Designing a minibinder against an MPN domain-containing protein

Target, an MPN domain-containing protein from Rhodospirillales: MIILPDPLRRALIDTAVAARPHECCGLLVGRTVDGTTTIVDRIAPSRNVTLGAPASSFEIDPQLRLSLMRSLRGSSEAIIGHYHSHPRTTAEPSARDLSRVYEPDLVWLIIGLGSGSGPELRAWRYDQEAAGFAPLPIASAAPTKPSMTAHDQKPGAEPPCRRS

Starting binder, 88 residues: MRRPRPLDSPEDRQELRQLYAFLRQSQRFAREALENNEGGVEDVEEYIQIRYNRVAKFQRRTGSAEADFILRRLEALLEALRAAIRRQ

Folding the sequences together gives this model.
């Protein structure tokens, strides 16, 4: 699951809309908690430096990537993913996106602008067993579950998941 | 297990152009890190390894001789960076 604060969600959508008709892209900085929940702490917008058609392809600026790796070394934050937009289609990974999974643990945030119901933002991660992208639930804050109040101090307790 | 195939798709030719751009950038990043010792040799090594994996995936699918050339050049950069890391 992904924790994406509402201000960052709004910033991602605004950036995607402003870049039309081109794909926007950038990096996600954050933390992974308990190996299962990823918190997005901030976004790092990139120029789209693709050598292909910028309306349907993206490449993150290598200098941005390197600068972030340097600044994050030794900290509690890491590059946990990246984002890009689909100016004319949905927030689902394309065949091109699937062919470009080189870091399977990274989160993909995709902003689709081609839906008739307005901008859509979805999260995905590559699932090696399924050989495809699996959707990740997004929440604006870490969930608080009522079942945790009875035995909150038990190490390794597994609460029921699933909020849509 | 896959035999080599010629580069006949526009998508593969475009990817190869991008991979050459990655090689040129990687050479510049490695040179800057090694000559100036500005720190971040470890970060350049990590990033070039990610690019190596991308080229390797392309080479395995296409059998491209150009991809083989790029891989050998990236391997040389990685060896130089790793030697410098061991000296730190």
């Amino acid at each position: 699951m992904i924790i994406l604060p509402d201000p960052l969600r709004r910033a991602l959508i605004d950036t995607a809309v402003a870049a039309r008709p081109h794909e926007c892209c950038g990096l996600l900085v954050g933390r992974t908690v308990d190996g299962t929940t990823t918190i997005v702490d901030r976004i790092a917008p990139s120029r789209n430096v693709t050598l292909g058609a910028p309306a349907s392809s993206f490449e993150i600026d290598p200098q941005l990537r390197l600068s972030l790796m340097r600044s994050l070394r030794g900290s509690s934050e890491a590059i946990i993913g990246h984002y890009h937009s689909h100016p004319r289609t949905t927030a689902e990974p394309s065949a091109r996106d699937l062919s470009r999974v080189y870091e399977p643990d990274l989160v993909w945030l995709i902003i689709g602008l081609g839906s008739g119901s307005g901008p859509e933002l979805r999260a995905w991660r590559y699932d090696q067993e399924a050989a495809g992208f699996a959707p990740l639930p997004i929440a604006s804050a870490a969930p608080t579950k009522p079942s945790m109040t009875a035995h909150d101090q038990k190490p390794g307790a597994e609460p029921p998941c699933r909020r849509s | 297990m896959r035999r080599p195939r010629p580069l006949d798709s526009p998508e593969d030719r475009q990817e190869l152009r991008q991979l050459y751009a990655f090689l040129r950038q990687s050479q510049r990043f490695a040179r800057e890190a090694l000559e100036n010792n500005e720190g971040g040799v470890e970060d350049v090594e990590e990033y070039i390894q990610i690019r190596y994996n991308r080229v390797a995936k392309f080479q395995r699918r296409t059998g491209s001789a150009e991809a083989d050339f790029i891989l050998r050049r990236l391997e040389a950069l990685l060896e130089a960076l790793r030697a410098a890391i061991r000296r730190q």

The site centres on a target helix that presents nonpolar P62, L66 and M69, with basic R70 and R73 at one end. Nearby target loops supply L51, G52, E59, Y102 and E103. The binder covers this surface with its first two helices.

All structures and binding outcomes here are computational predictions, not measurements. Each candidate makes one or two replacements in the incumbent, the best design so far, and replacements always refer to binder residues.

1. F29L+E46K. In helix 1, F29 rests against target P62, Q63 and L66, while E46 in helix 2 touches target M69 and forms a salt bridge with R73. Relative to the incumbent, this candidate is expected to bind far worse. L29 reaches only target L66, and K46 keeps the M69 contact but loses the bridge. Reduced nonpolar coverage and a positive charge near an arginine may both contribute.

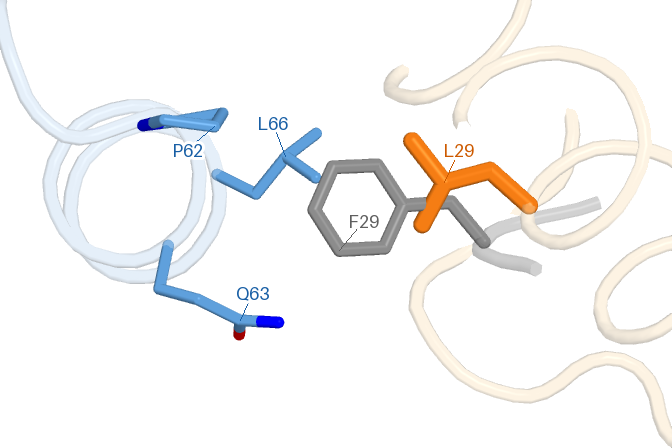
Binder F29L beside target P62, Q63 and L66, with the old side chain gray, the new one orange and target residues blue. The close-ups each come from a single predicted structure, whose polar contacts are dashed; some don't hold up in repeat predictions, and the text doesn't count them.

2. F29L+D43Q. F29 covers target P62, Q63 and L66; D43 in helix 2 lies against target R70 and pairs with R73. This variant is predicted to bind the target far worse. Leucine again retains only target L66. Neutral Q43 touches target M69 and R70, and both salt bridges to R73, from binder positions 43 and 46, disappear. Either replacement could be responsible.

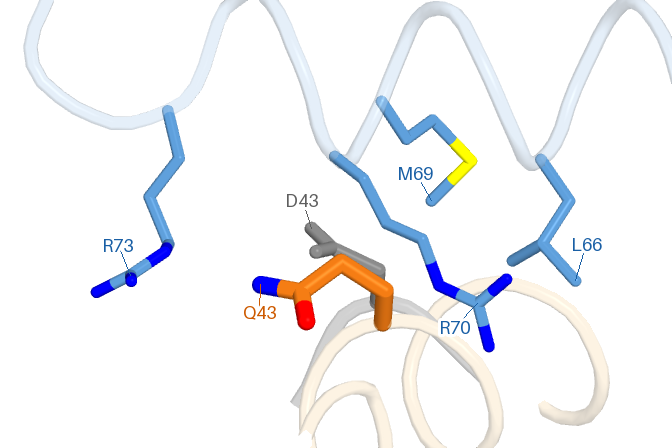
Binder D43Q with target L66, M69, R70 and R73.

3. G40D+I50P. Loop residue G40 grazes target R70, and I50 in helix 2 contacts target E103. Compared with the incumbent, the pair produces much looser predicted binding. D40 gains a salt bridge to target R70, and P50 still meets E103. Proline lacks the backbone amide hydrogen that a helix uses, so a disturbed helix 2 is a plausible cause, although losing a flexible glycine may also matter.

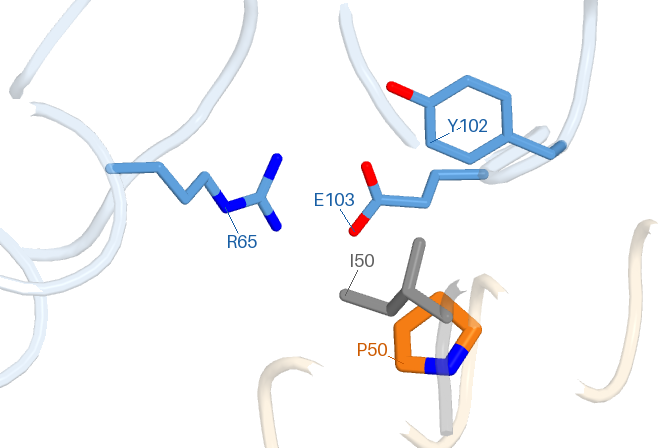
Binder I50P with target R65, Y102 and E103.

4. D43Q+E46D. Both original acids pair with target R73, with D43 also touching target R70 and E46 touching M69. For the complex, this is predicted to be a strongly affinity-reducing change. No reliable binding arrangement emerges, so new contacts cannot be assigned. Neutralizing one acid while shortening the other may leave this end of the site poorly matched.

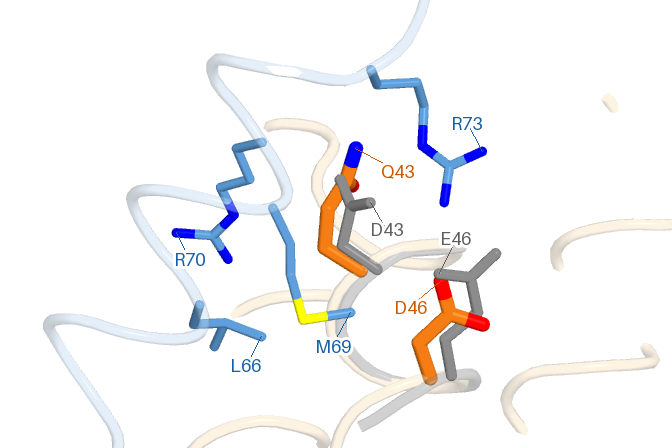
Binder D43Q+E46D laid onto the earlier design's pose, with target L66, M69, R70 and R73.

5. E15S+F29L. E15 in helix 1 brushes target Y102, and F29 spans target P62, Q63 and L66. Relative to the incumbent, the candidate is predicted to bind worse. S15 has no lasting contact and L29 meets only target L66, while other contacts shift and binder E11 gains a salt bridge to target R96. The recurring losses with F29L suggest that the ring matters, though each involves a second replacement.

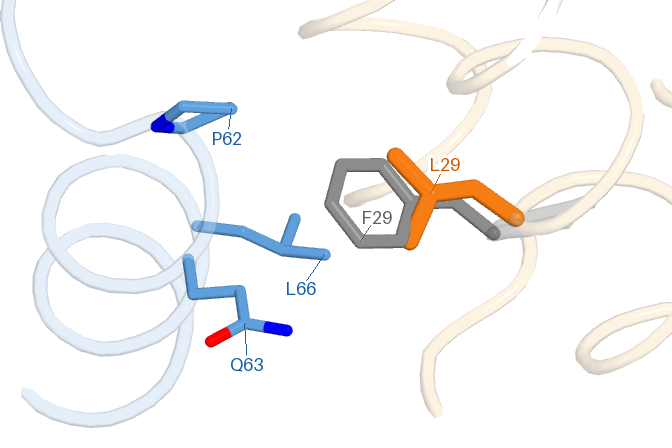
Binder F29L with target P62, Q63 and L66.

6. F29Y+E42S. F29 sits on the patch around target P62, while E42 in helix 2 only skims target R73. This variant is expected to bind the target worse. Y29 keeps target P62 and L66 and hydrogen-bonds to Q63, but binder Q25 loses target P62 and binder Q14 loses its bond to the target L51 backbone. The new bond may not repay the cost of taking a hydroxyl out of water, and E42S could share the blame.

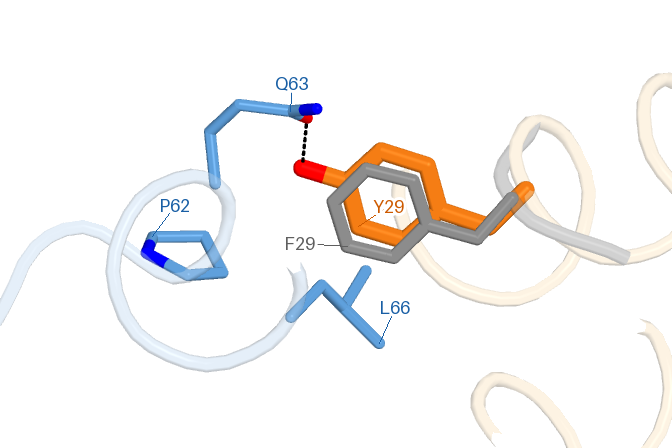
Binder F29Y with target P62, Q63 and L66.

7. D43V+K57I. D43 pairs with target R73; K57 in helix 2 hydrogen-bonds to the target S99 backbone and leans on Y102. Together these replacements produce about equivalent predicted binding. V43 contacts target M69, R70 and R73, I57 keeps target Y102, and binder F22 reaches target E59. Both bridges to target R73 and the S99 bond are gone, suggesting that nonpolar packing can compensate for them.

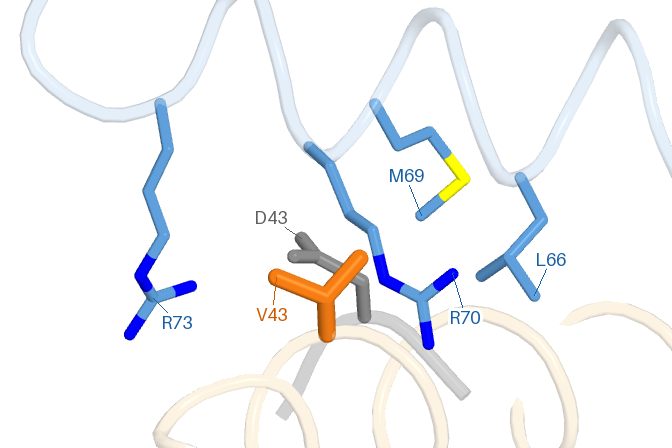
Binder D43V with target L66, M69, R70 and R73.

8. G39E+D43W. Loop residue G39 has no persistent partner, whereas D43 sits against target R70 and R73. The computed effect is a large reduction in affinity. The binder docks differently, with E39 bridging to target R73 and W43 on target P62, R65 and M69. Tryptophan may be too bulky for the original arrangement, and attractive individual contacts need not add up to a better interface.

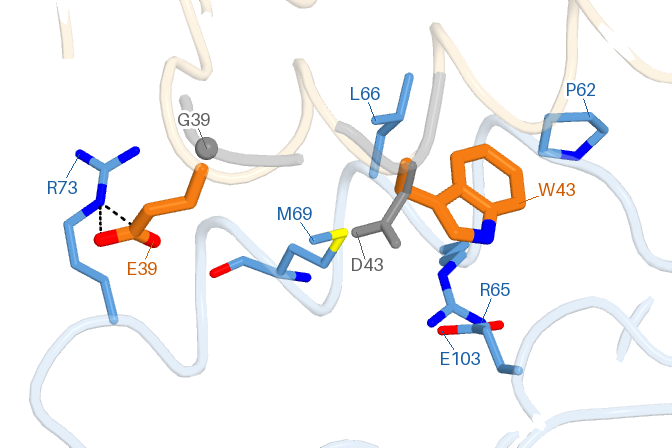
Binder G39E+D43W, with the old binder laid onto the new pose, beside target P62, R65, L66, M69, R73 and E103.

9. I70M. Binder I70 lies in helix 3 and makes no sustained target contact. Relative to the incumbent, still the starting design, I70M is predicted to bind better, and it is carried forward. M70 also stays off the target, but binder F22 now meets target E59. Methionine may adjust how the binder's helices fit together; the contacts alone do not establish a cause.

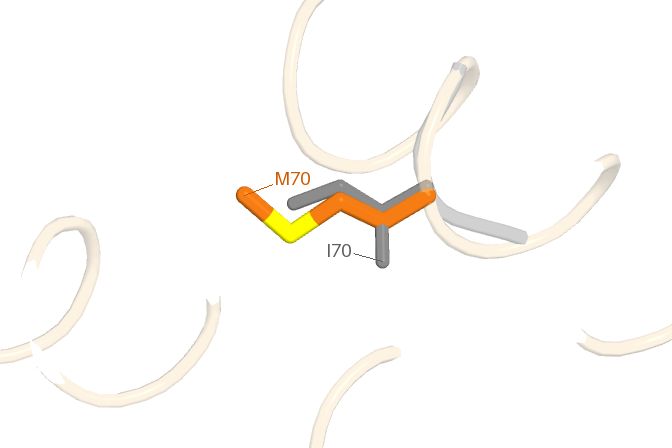
Binder I70M, with no target residue near enough to be drawn.

10. E11H. E11 in helix 1 makes only glancing contact with target R96. This variant is expected to bind about the same as the I70M incumbent, which stays. H11 rests against target R96 and hydrogen-bonds to it. At the rim of the interface, competition from water may leave such a bond with little net value.

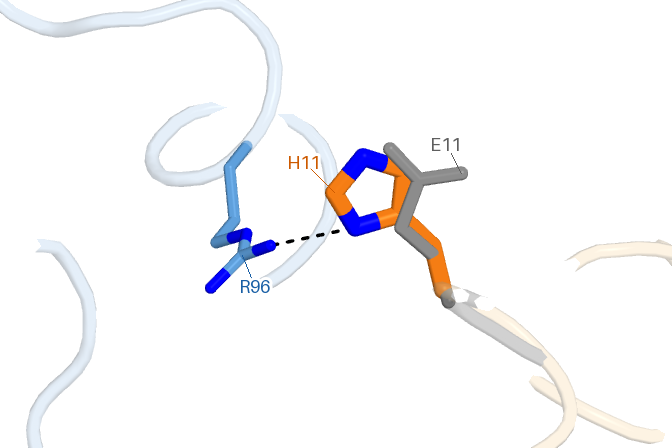
Binder E11H with target R96.

11. Y47F. In the incumbent, Y47 of helix 2 nestles against target P62, R65 and M69. Removing its hydroxyl produces looser predicted binding. F47 keeps the same partners, and binder R51 gains contact with target P62, so the contacts do not explain the loss. Because this is a lone replacement, it does indicate that tyrosine is preferred here.

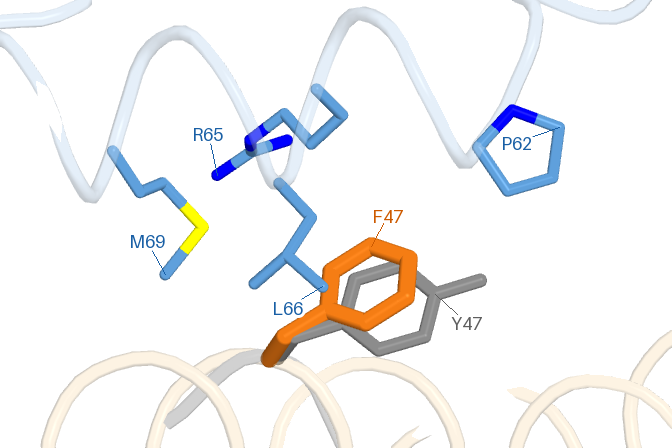
Binder Y47F with target P62, R65, L66 and M69.

12. G39E. In the incumbent, this loop glycine just brushes target R70. The replacement is predicted to be roughly affinity-neutral and is not kept. E39 remains marginal to target R70, which probably explains the lack of effect. This points to D43W as the likelier problem in candidate 8, although that candidate lacks I70M.

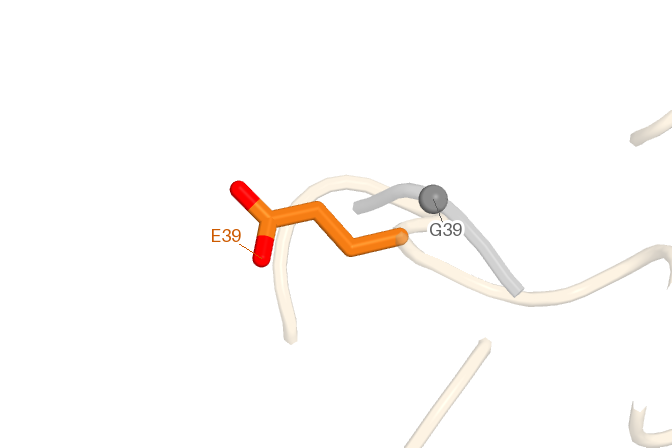
Binder G39E, with no target residue close enough to be drawn.

13. Q25I+K57L. Q25 in helix 1 touches target P62, while K57 now hydrogen-bonds to the backbone of target S99 and V101 and contacts Y102. Relative to the incumbent, the pair is predicted to bind better, and both replacements join I70M. I25 stays on target P62, L57 lies along target R100, V101 and Y102, and binder I50 gains Y102. Nonpolar side chains plausibly suit the proline and tyrosine rings, and removing lysine may ease repulsion near target R100. Neither replacement can be credited alone.

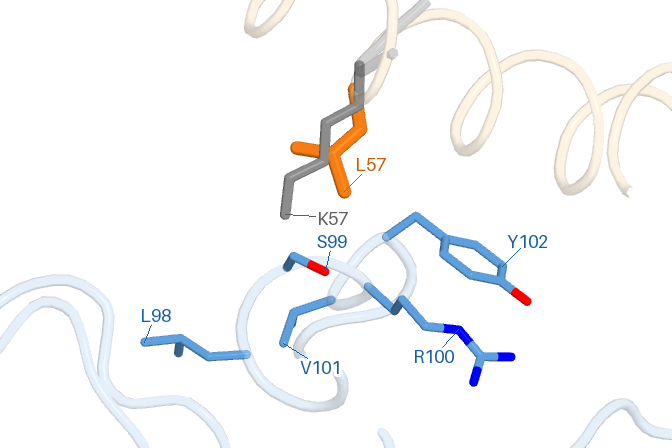
Binder K57L with target L98, S99, R100, V101 and Y102.

14. Q14E. Q14 in helix 1 rests on target G52. This variant is modelled as binding about the same, so the incumbent stands. E14 keeps target G52 and adds a salt bridge to R96. As with E11H, a new polar contact to this arginine brings no clear benefit, perhaps because water already satisfies it.

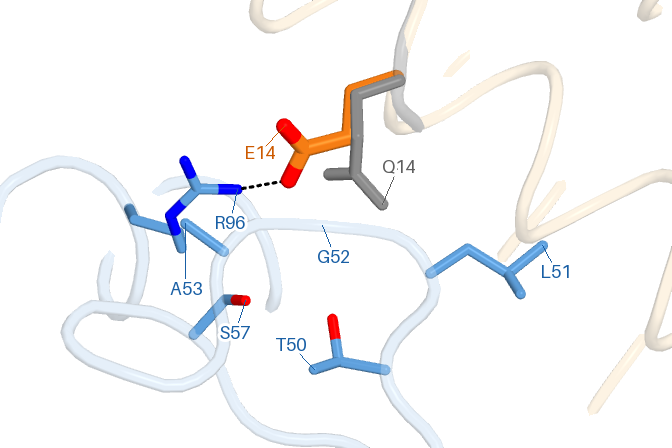
Binder Q14E with target T50, L51, G52, A53, S57 and R96.

15. E11H+F29W. E11 grazes target R96, and F29 covers target P62, Q63 and L66. Compared with the incumbent, the pair produces about equivalent predicted binding and is not adopted. H11 again bonds to target R96, and W29 preserves all the phenylalanine's partners. Binder D43 gains a bridge to target R70, while binder F22 and I25 lose target V49 and P62, respectively. A larger ring seems tolerated, possibly because it still spans the patch.

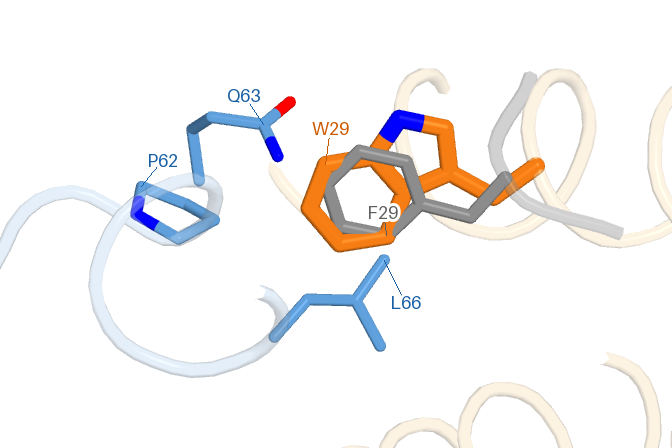
Binder F29W with target P62, Q63 and L66.

16. F22N+N53A. F22 in helix 1 contacts target V49, E59 and P62; N53 in helix 2 scarcely reaches target Y102. The change is computed to be about affinity-neutral, and the incumbent remains. N22 only skims target E59 and P62, and A53 stays peripheral. Binder I50 gains target M69 as binder Y47 loses P62. The F22 ring may contribute less than its contacts suggest, or N53A may offset its loss.

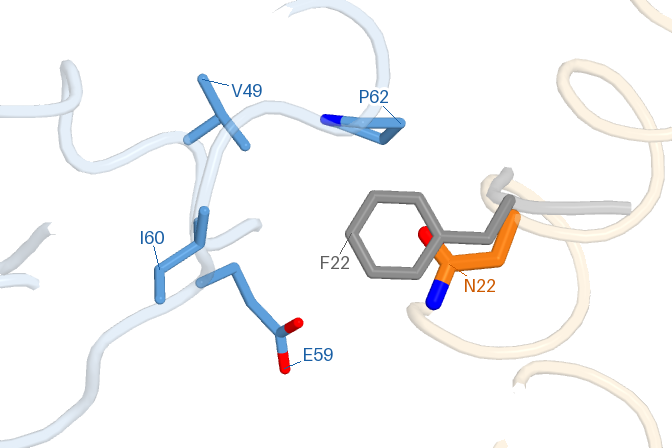
Binder F22N with target V49, E59, I60 and P62.

17. Q14E+N53A. Q14 touches target G52, and N53 lies at the fringe of target Y102. Relative to the incumbent, this candidate is expected to bind about the same, and it is set aside. E14 again bridges to target R96, A53 remains marginal, and binder R17 and I50 gain target L51 and M69, respectively. Since Q14E alone is also neutral, N53A appears to do little.

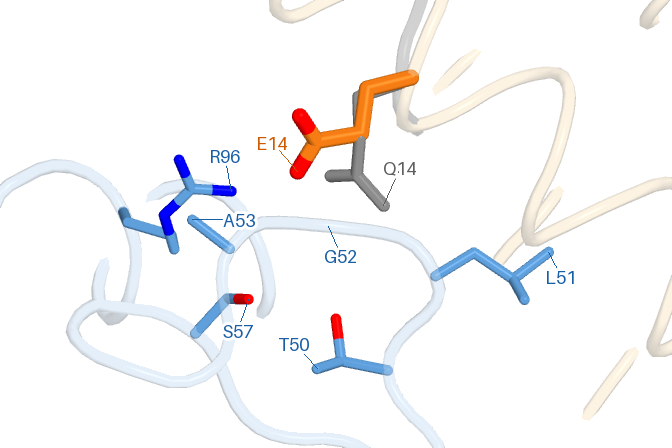
Binder Q14E with target T50, L51, G52, A53, S57 and R96.

The best design overall is candidate 13, which carries Q25I+K57L+I70M. It is predicted to bind better than the start, and its interface is modelled with confidence.

Final sequence: MRRPRPLDSPEDRQELRQLYAFLRISQRFAREALENNEGGVEDVEEYIQIRYNRVALFQRRTGSAEADFMLRRLEALLEALRAAIRRQ

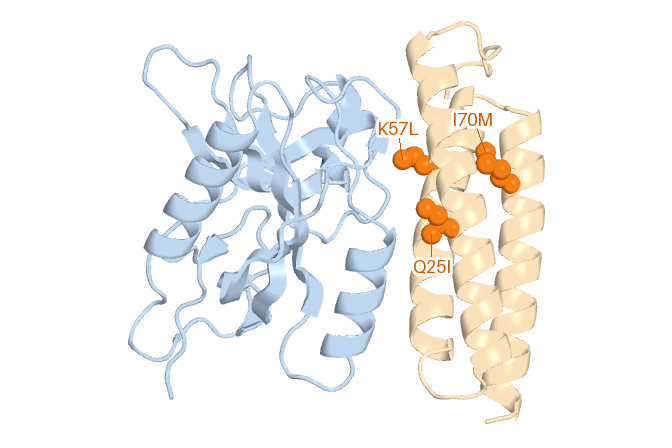
The whole final complex, with the target pale blue, the binder pale orange and the side chains that differ from the start as orange spheres.

The predictions favor a binder that covers the target's central helix with aromatic rings. Binder position 29 suits phenylalanine, and apparently tolerates tryptophan, across target P62, Q63 and L66. Position 47 prefers tyrosine to phenylalanine against target P62, R65 and M69. Around them, the favored combination is nonpolar: I25 on target P62 together with L57 along target R100 to Y102. Methionine at binder position 70 seems to help indirectly.

At the edges, the favored design keeps binder D43 and E46 paired with target R73, although valine at 43 is tolerated alongside K57I. Binder Q18 bonds to the target L51 backbone, V44 touches target L66 and R54 pairs with target E59, but these positions are untested. Extra polar contacts to target R96 bring no clear predicted gain.

The predictions disfavor Y47F and the combinations containing leucine or tyrosine at binder position 29, glutamine or tryptophan at 43, lysine or aspartate at 46, or proline at 50. All but Y47F come from paired replacements, so their individual costs remain uncertain.